The target was a HicB family antitoxin from a type II toxin-antitoxin system of Tautonia sociabilis: MSGAAELYWNERRVAFVEDVSCEDFPWAAGRLTAFSATSELREALEWLARMAEADELEDPPFDVTLLEGWRLQSADGREREVSPPLIDFEANTAKWR

The starting design was a minibinder of 87 residues: NSFFSEEEYKLREKEFSWLEDMIEEVKKNPKSSEKLEYLRKWLRKNGADAVIAFVEYLADKELRAGKKKLSRAEILKRAKEILKLIN

Computed backbone of the complex, before any changes:
Amino acid sequence: MSGAAELYWNERRVAFVEDVSCEDFPWAAGRLTAFSATSELREALEWLARMAEADELEDPPFDVTLLEGWRLQSADGREREVSPPLIDFEANTAKWR
Amino acid sequence: NSFFSEEEYKLREKEFSWLEDMIEEVKKNPKSSEKLEYLRKWLRKNGADAVIAFVEYLADKELRAGKKKLSRAEILKRAKEILKLIN
């Protein structure tokens, strides 16, 4: 079924992803459920979401390896590397490229 | 080994080649206020994430040309340099 995936950071599943769409190239987007991350990883994602909307970048206050190793696994088991996702934690949505 | 598939790379090339050209022109002529003003307006509309995406495209272009794959840290550093150039 198109629209279902799993979001990974390295070997760790971070969320299930539903309603995946690719209507706004280069962005794919989807709705997250069962989001699970360490506080460190969540803080890195929150920083990224803030910086993405800014017109300048701060140095990350965390180990930048938290922004590496992001992968999306589709329902048929195929995986691809993706950008660290931009997550809206209030809406439980994400977008990535 | 590349960041993008061939099809994805070609679409990003189409999306970002104008920006690549304009950045090169601003570096060559730092007094080009018209081009710099255009880049500033583009940045306000699209945010710093668009610059990160541009650097990801440049990183993949370098990798396809036989250069080293950039880390996320190196991508962010280059994005910061471009943002300083525009602002």

Everything said here about binding, structures and outcomes alike, came from computational prediction rather than measurement.

The site combined nonpolar patches with charged groups. The binder's first helix lay against target Phe25, while its third met target Trp27, Leu57, the backbone of Ala52 and Ala54, and the C-terminal Arg97. Its fourth helix ran past target Val64, Leu67 and Glu68 and along the acidic loop from Asp55 to Asp59. Each variant was compared with the template, the best design up to that point, which at first was the starting design.

Relative to the template, Ala48 to Pro made the predicted interaction far weaker. In the binder's third helix, the alanine had rested on target Leu57 and formed backbone hydrogen bonds with target Ala52 and Ala54. The variant could not be placed reliably. Proline lacks an amide hydrogen and constrains the backbone, so it probably disrupted that pairing.

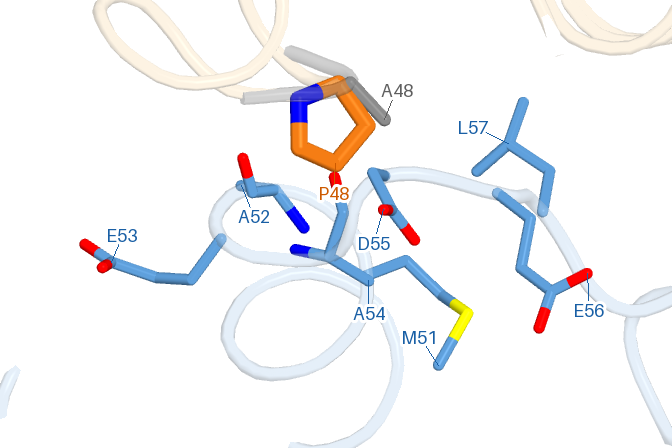
Ala48 to Pro, laid onto the template's pose, with the old side chain gray, the new one orange and target residues Met51 through Leu57 blue. In every panel, a dashed line is a polar contact in that particular model; only those that persist from model to model count as bonds in the text.

Predicted binding after Leu76 to Asp, in the fourth helix, was greatly reduced. The leucine had only grazed target Leu57, Pro60, Val64 and Leu67, and the aspartate variant gave no trustworthy complex. A carboxylate in such nonpolar surroundings would probably lose water without finding a partner.

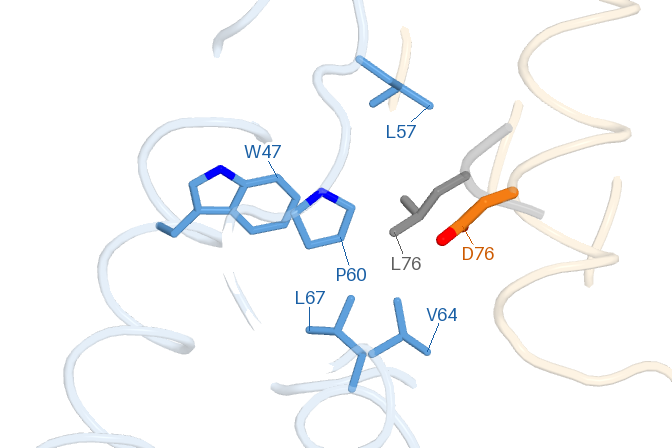
Leu76 to Asp among target Trp47, Leu57, Pro60, Val64 and Leu67.

Once Lys80 to Tyr was in the sequence, computed affinity was lower. This fourth-helix position exchanged a salt bridge with target Asp59 for packing against target Leu57. Elsewhere, binder Leu76 reached target Trp47, while binder Asp49 left target Trp27 and moved its backbone bond from target Ala52 to Met51. The added packing apparently did not repay the lost charge pair.

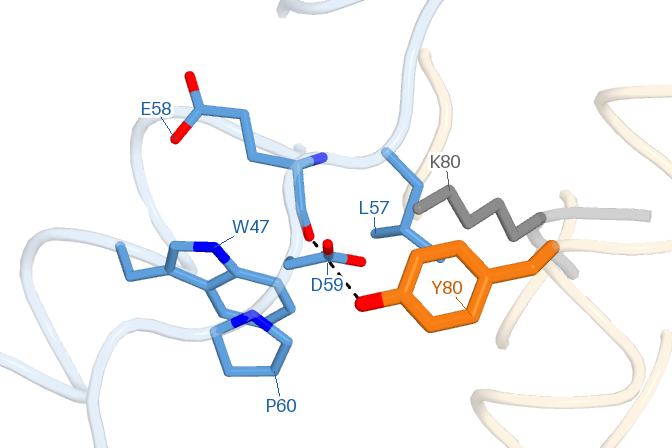
Lys80 to Tyr near target Trp47, Leu57 and Asp59.

There was reason to expect that Ala79 to Leu made binding far weaker. The alanine, also in the fourth helix, had just brushed target Leu57, and with leucine no dependable bound structure emerged. There may have been too little room for a larger side chain, either at the interface or within the binder.

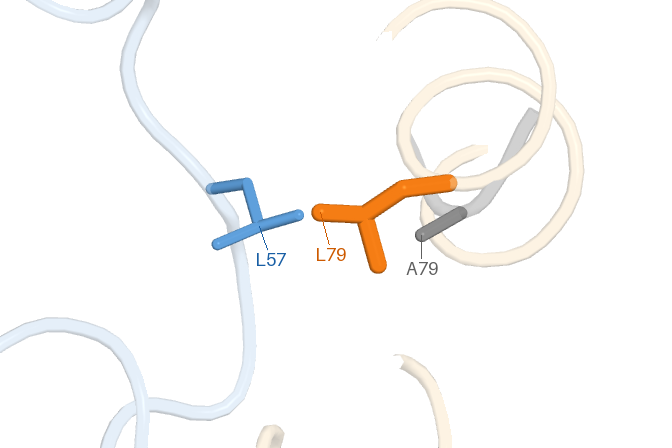
Ala79 to Leu, laid onto the template's pose, beside target Leu57.

In the model, Glu8 to Met rendered the binder no more or less sticky toward the target. The first-helix glutamate had made only glancing contact with target Phe25 and Arg80. Methionine settled against the Phe25 ring, but that extra contact brought no evident benefit.

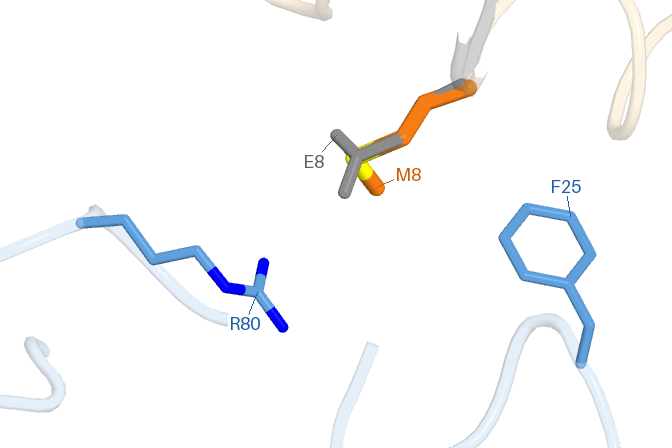
Glu8 to Met with target Phe25 and Arg80.

Compared with the template, Leu11 to Asp made the predicted interaction neither stronger nor weaker. Both side chains lay against target Phe25 from the first helix, and binder Glu15 joined them in the variant. The tolerance for a charge suggested a partly exposed position at the rim of the interface.

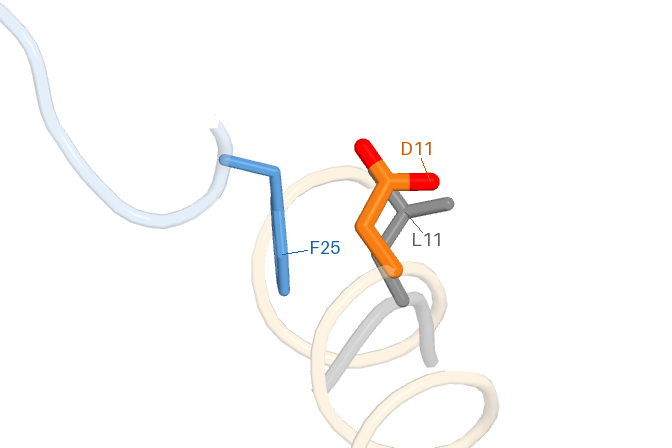
Leu11 to Asp beside target Phe25.

Modelled binding after Lys80 to Arg was essentially unchanged. Arginine kept the salt bridge to target Asp59 and added packing against that residue and target Leu57. As with tyrosine, extra packing seemed to count for less than the positive charge.

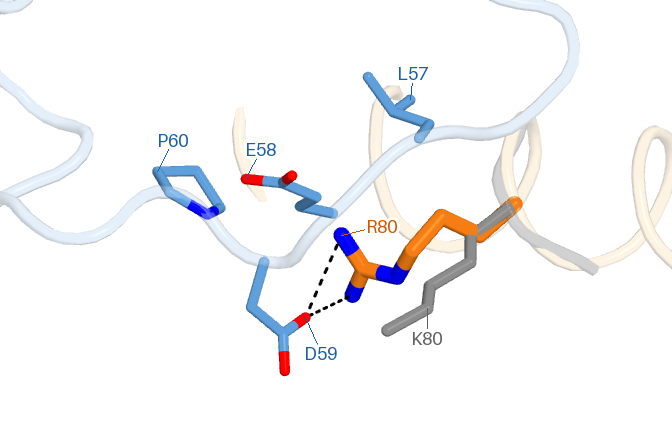
Lys80 to Arg with target Leu57, Glu58, Asp59 and Pro60.

With Ala73 to Leu in the sequence, predicted affinity stayed about the same. Both residues touched target Val64 from the fourth helix. The position evidently had room for leucine, but the larger side chain found no new partner.

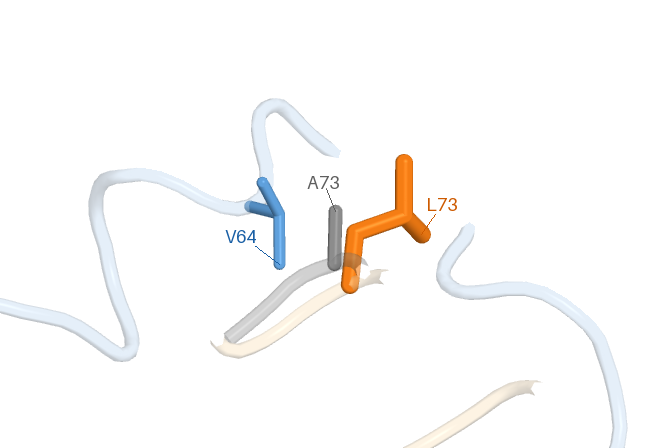
Ala73 to Leu beside target Val64.

Lys80 to Glu was expected to make binding weaker. The salt bridge to target Asp59 gave way to neighboring negative charges, and a new bridge between binder Glu8 and target Arg80 did not compensate. Together, the tyrosine, arginine and glutamate variants pointed to a preference for positive charge at binder position 80.

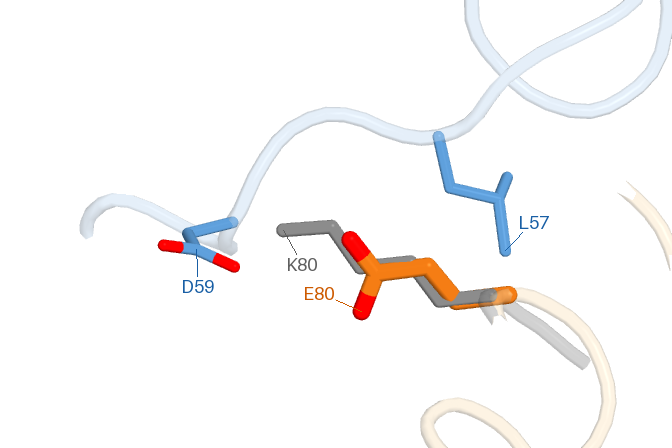
Lys80 to Glu with target Leu57 and Asp59.

In the prediction, Leu83 to Phe left the binder far less sticky toward the target. Near the end of the fourth helix, leucine had fitted against target Glu56 and Leu57. Phenylalanine kept both and also reached target Asp55, which lost its contact with binder Leu43. The ring may have crowded the loop, although the contacts alone did not explain so large a loss.

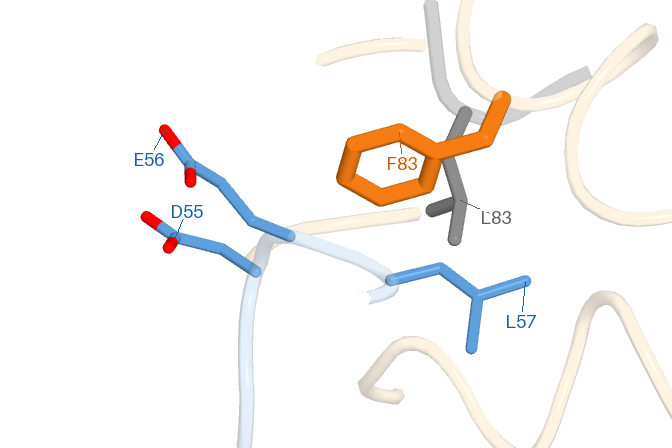
Leu83 to Phe with target Asp55, Glu56 and Leu57.

Against the template, Ala48 to Gly weakened the computed interaction. The backbone bonds to target Ala52 and Ala54 survived, but the packing against target Leu57 disappeared with the methyl group. That loss, perhaps along with glycine's greater flexibility in a helix, was the likely cost.

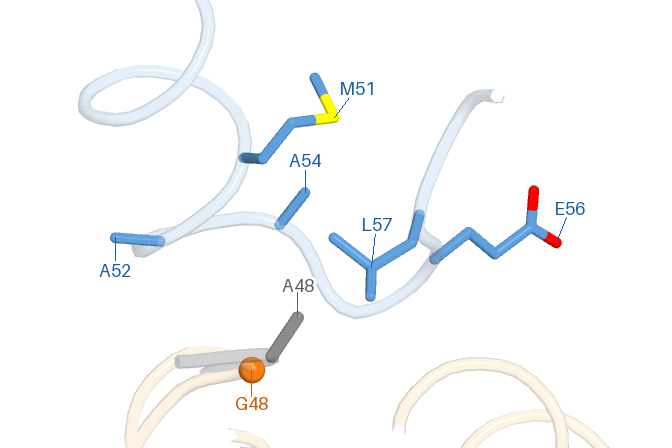
Ala48 to Gly near target Ala52, Ala54 and Leu57.

Predicted binding after Arg72 to Tyr was improved. From the fourth helix, arginine had lain against target Leu67, Glu68 and Pro84, with its charge close to target Arg97. Tyrosine kept the packing without the repulsion, which plausibly explained the gain. Binder Glu15 and Phe16 also met target Phe25 and Pro26, respectively, and binder Asp49 gained a hydrogen bond to target Trp27. This variant became the template.

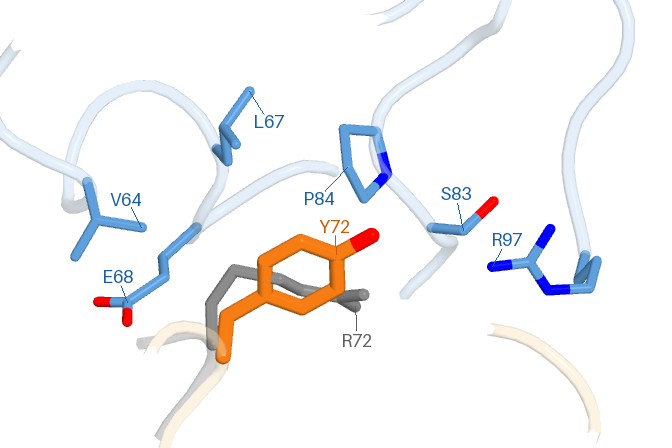
Arg72 to Tyr among target Leu67, Glu68, Pro84 and Arg97.

Once Ile52 to Arg was added, computed affinity was much lower. The third-helix isoleucine had packed against target Leu57, whereas arginine gave up that contact and brought a positive charge near target Arg97. Binder Ala48 also lost its backbone bond to target Ala52, and binder Phe16 and Leu43 came away from target Pro26 and Asp55.

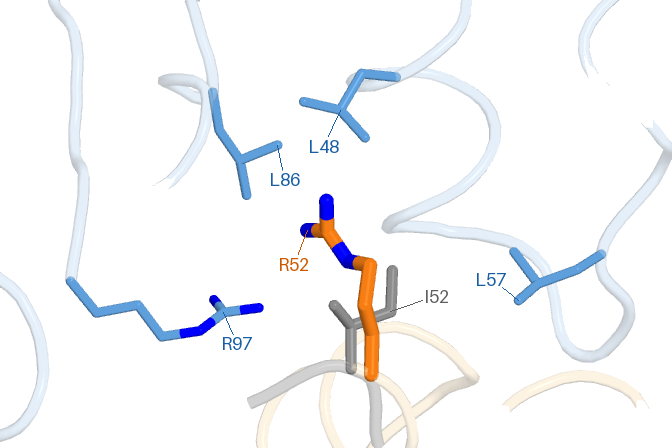
Ile52 to Arg with target Leu48, Leu57, Leu86 and Arg97.

There was reason to expect that Ile52 to Gln made binding much weaker. Glutamine scarcely reached target Leu57 or Arg97, and the same contacts of binder Phe16, Leu43 and Ala48 were lost, despite new ones elsewhere with target Glu68 and Arg97. Since a neutral replacement also fared badly, the missing nonpolar packing seemed a better explanation for both variants than repulsion alone.

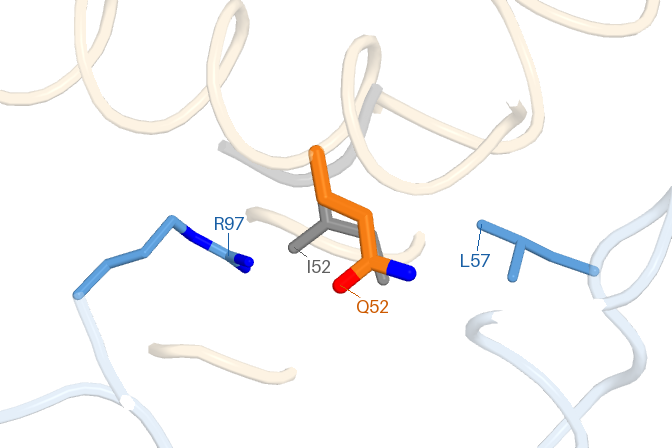
Ile52 to Gln with target Leu57 and Arg97.

As modelled, Phe3 to Arg rendered the binder stickier toward the target. Phenylalanine, in the N-terminal loop, had made no lasting contact. Arginine lay along target Glu81 and Val82 and hydrogen-bonded to the backbones of target Glu81 and Arg97, while binder Leu76 met target Trp47. These gains apparently outweighed the like charge of nearby target Arg80 and some lost packing at target Pro26 and Trp27. The mutation was carried forward with Tyr72.

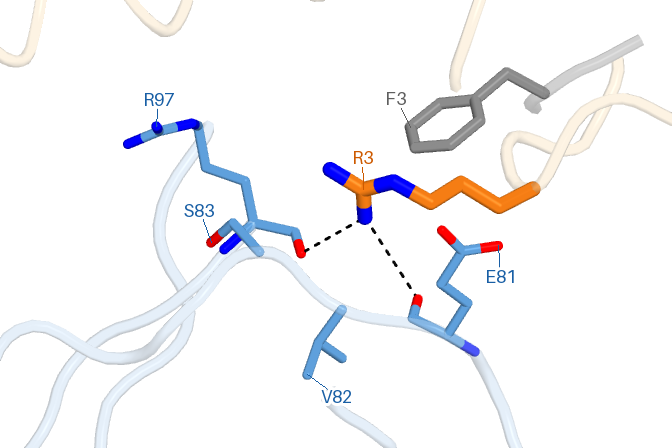
Phe3 to Arg with target Glu81, Val82, Ser83 and Arg97.

Relative to this template, Glu56 to Gln made the predicted interaction weaker. The third-helix glutamate had formed a salt bridge with target Arg97, whereas glutamine held no steady contact. Binder Arg3 also let go of target Val82 and Arg97 while forming a salt bridge with target Glu81, and binder Arg12 moved onto target Arg97. The cost probably came from leaving position 56 unpaired, together with this rearrangement.

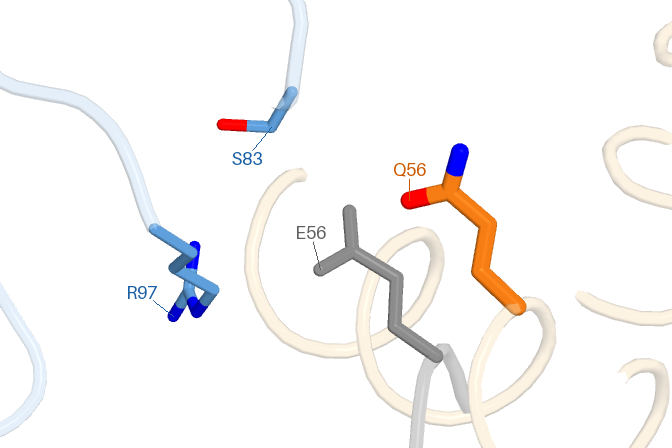
Glu56 to Gln with target Ser83 and Arg97.

Computed binding after Arg12 to Phe was improved. In the first helix, arginine had touched only target Phe25, while phenylalanine covered both Phe25 and Pro26. An aromatic side chain suits such a pair of nonpolar rings, which likely helped. Binder Phe4 and Glu8 also gained packing against target Arg97 and Phe25, and binder Arg3 a backbone hydrogen bond to target Arg80. Phe12 joined the template.

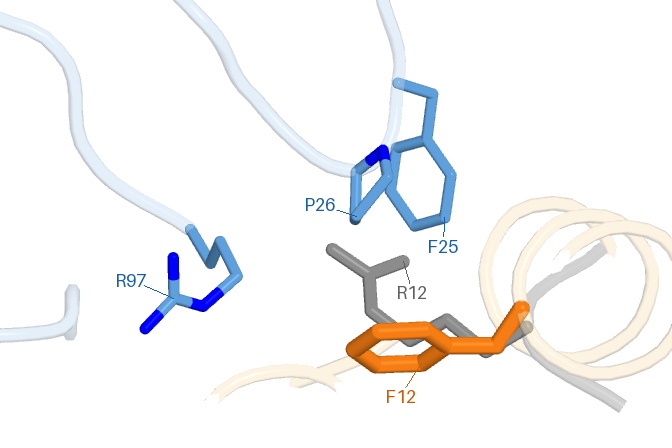
Arg12 to Phe with target Phe25, Pro26 and Arg97.

Once Glu56 to Gln was placed in the template carrying Phe12, predicted affinity was about unchanged. The salt bridge was again lost, but this time glutamine stayed against target Arg97 and hydrogen-bonded to it. That retained contact may explain why the same mutation behaved differently in the two backgrounds.

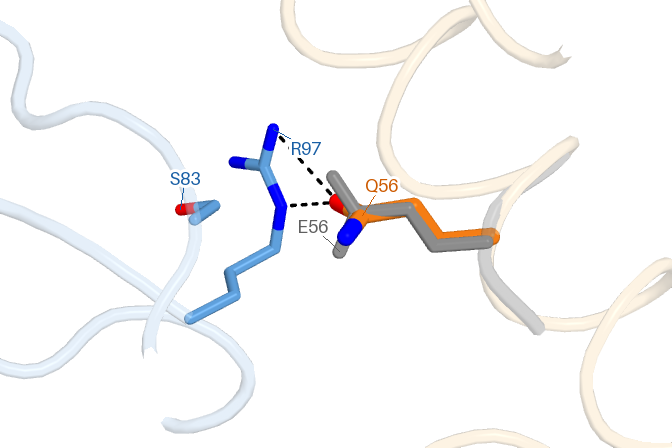
Glu56 to Gln, shown beside target Ser83 and Arg97.

Glu56 to Tyr was expected to make binding far weaker. Tyrosine leaned on target Ser83 and Arg97 but offered neither the salt bridge nor glutamine's hydrogen bond. Binder Arg3 gained a salt bridge to target Glu81, yet lost its bond to that residue's backbone and its packing there and on target Val82. The bulky ring may therefore have disturbed Arg3 as well.

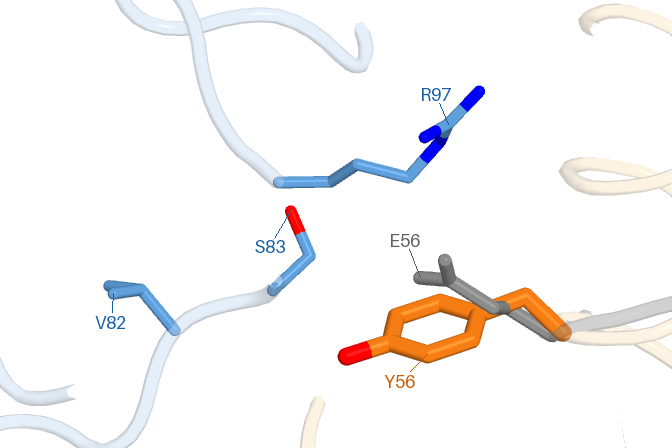
Glu56 to Tyr with target Val82, Ser83 and Arg97.

The best design overall combined Phe3 to Arg, Arg12 to Phe and Arg72 to Tyr, and was predicted to bind far better than the starting design: NSRFSEEEYKLFEKEFSWLEDMIEEVKKNPKSSEKLEYLRKWLRKNGADAVIAFVEYLADKELRAGKKKLSYAEILKRAKEILKLIN

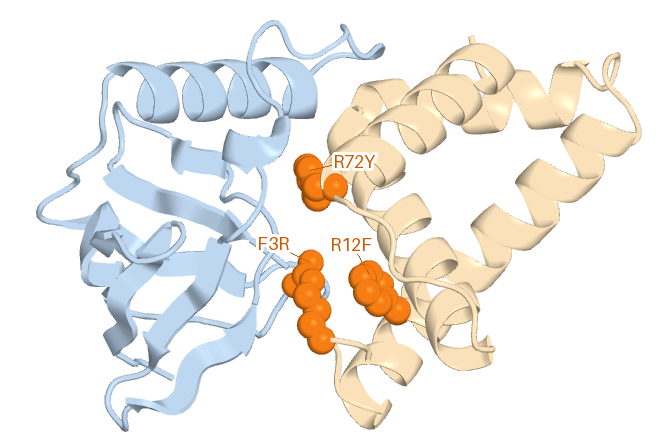
The final complex, with the target pale blue, the binder pale orange and the changed side chains Arg3, Phe12 and Tyr72 as orange spheres.

The predictions favored a closely fitted nonpolar core around target Leu57, with binder Ala48 pairing with the target backbone, Ile52 and Leu83 packing alongside, a small residue at position 79 and a nonpolar one at 76. Around that core, they favored lysine or arginine at binder position 80 facing target Asp59, tyrosine at 72 against target Leu67 and Pro84, phenylalanine at 12 on target Phe25 and Pro26, and arginine at 3 reaching the target backbone. Target Arg97 was paired with binder Asp49, which was never varied, and Glu56, where glutamine served only in the template with Phe12. Binder positions 8, 11 and 73 each tolerated the one replacement tried.

On the binder, the predictions argued against proline or glycine at 48, polar or charged replacements at 52, aspartate at 76, added bulk at 79 or 83, tyrosine at 56, and losing the positive charge at 80.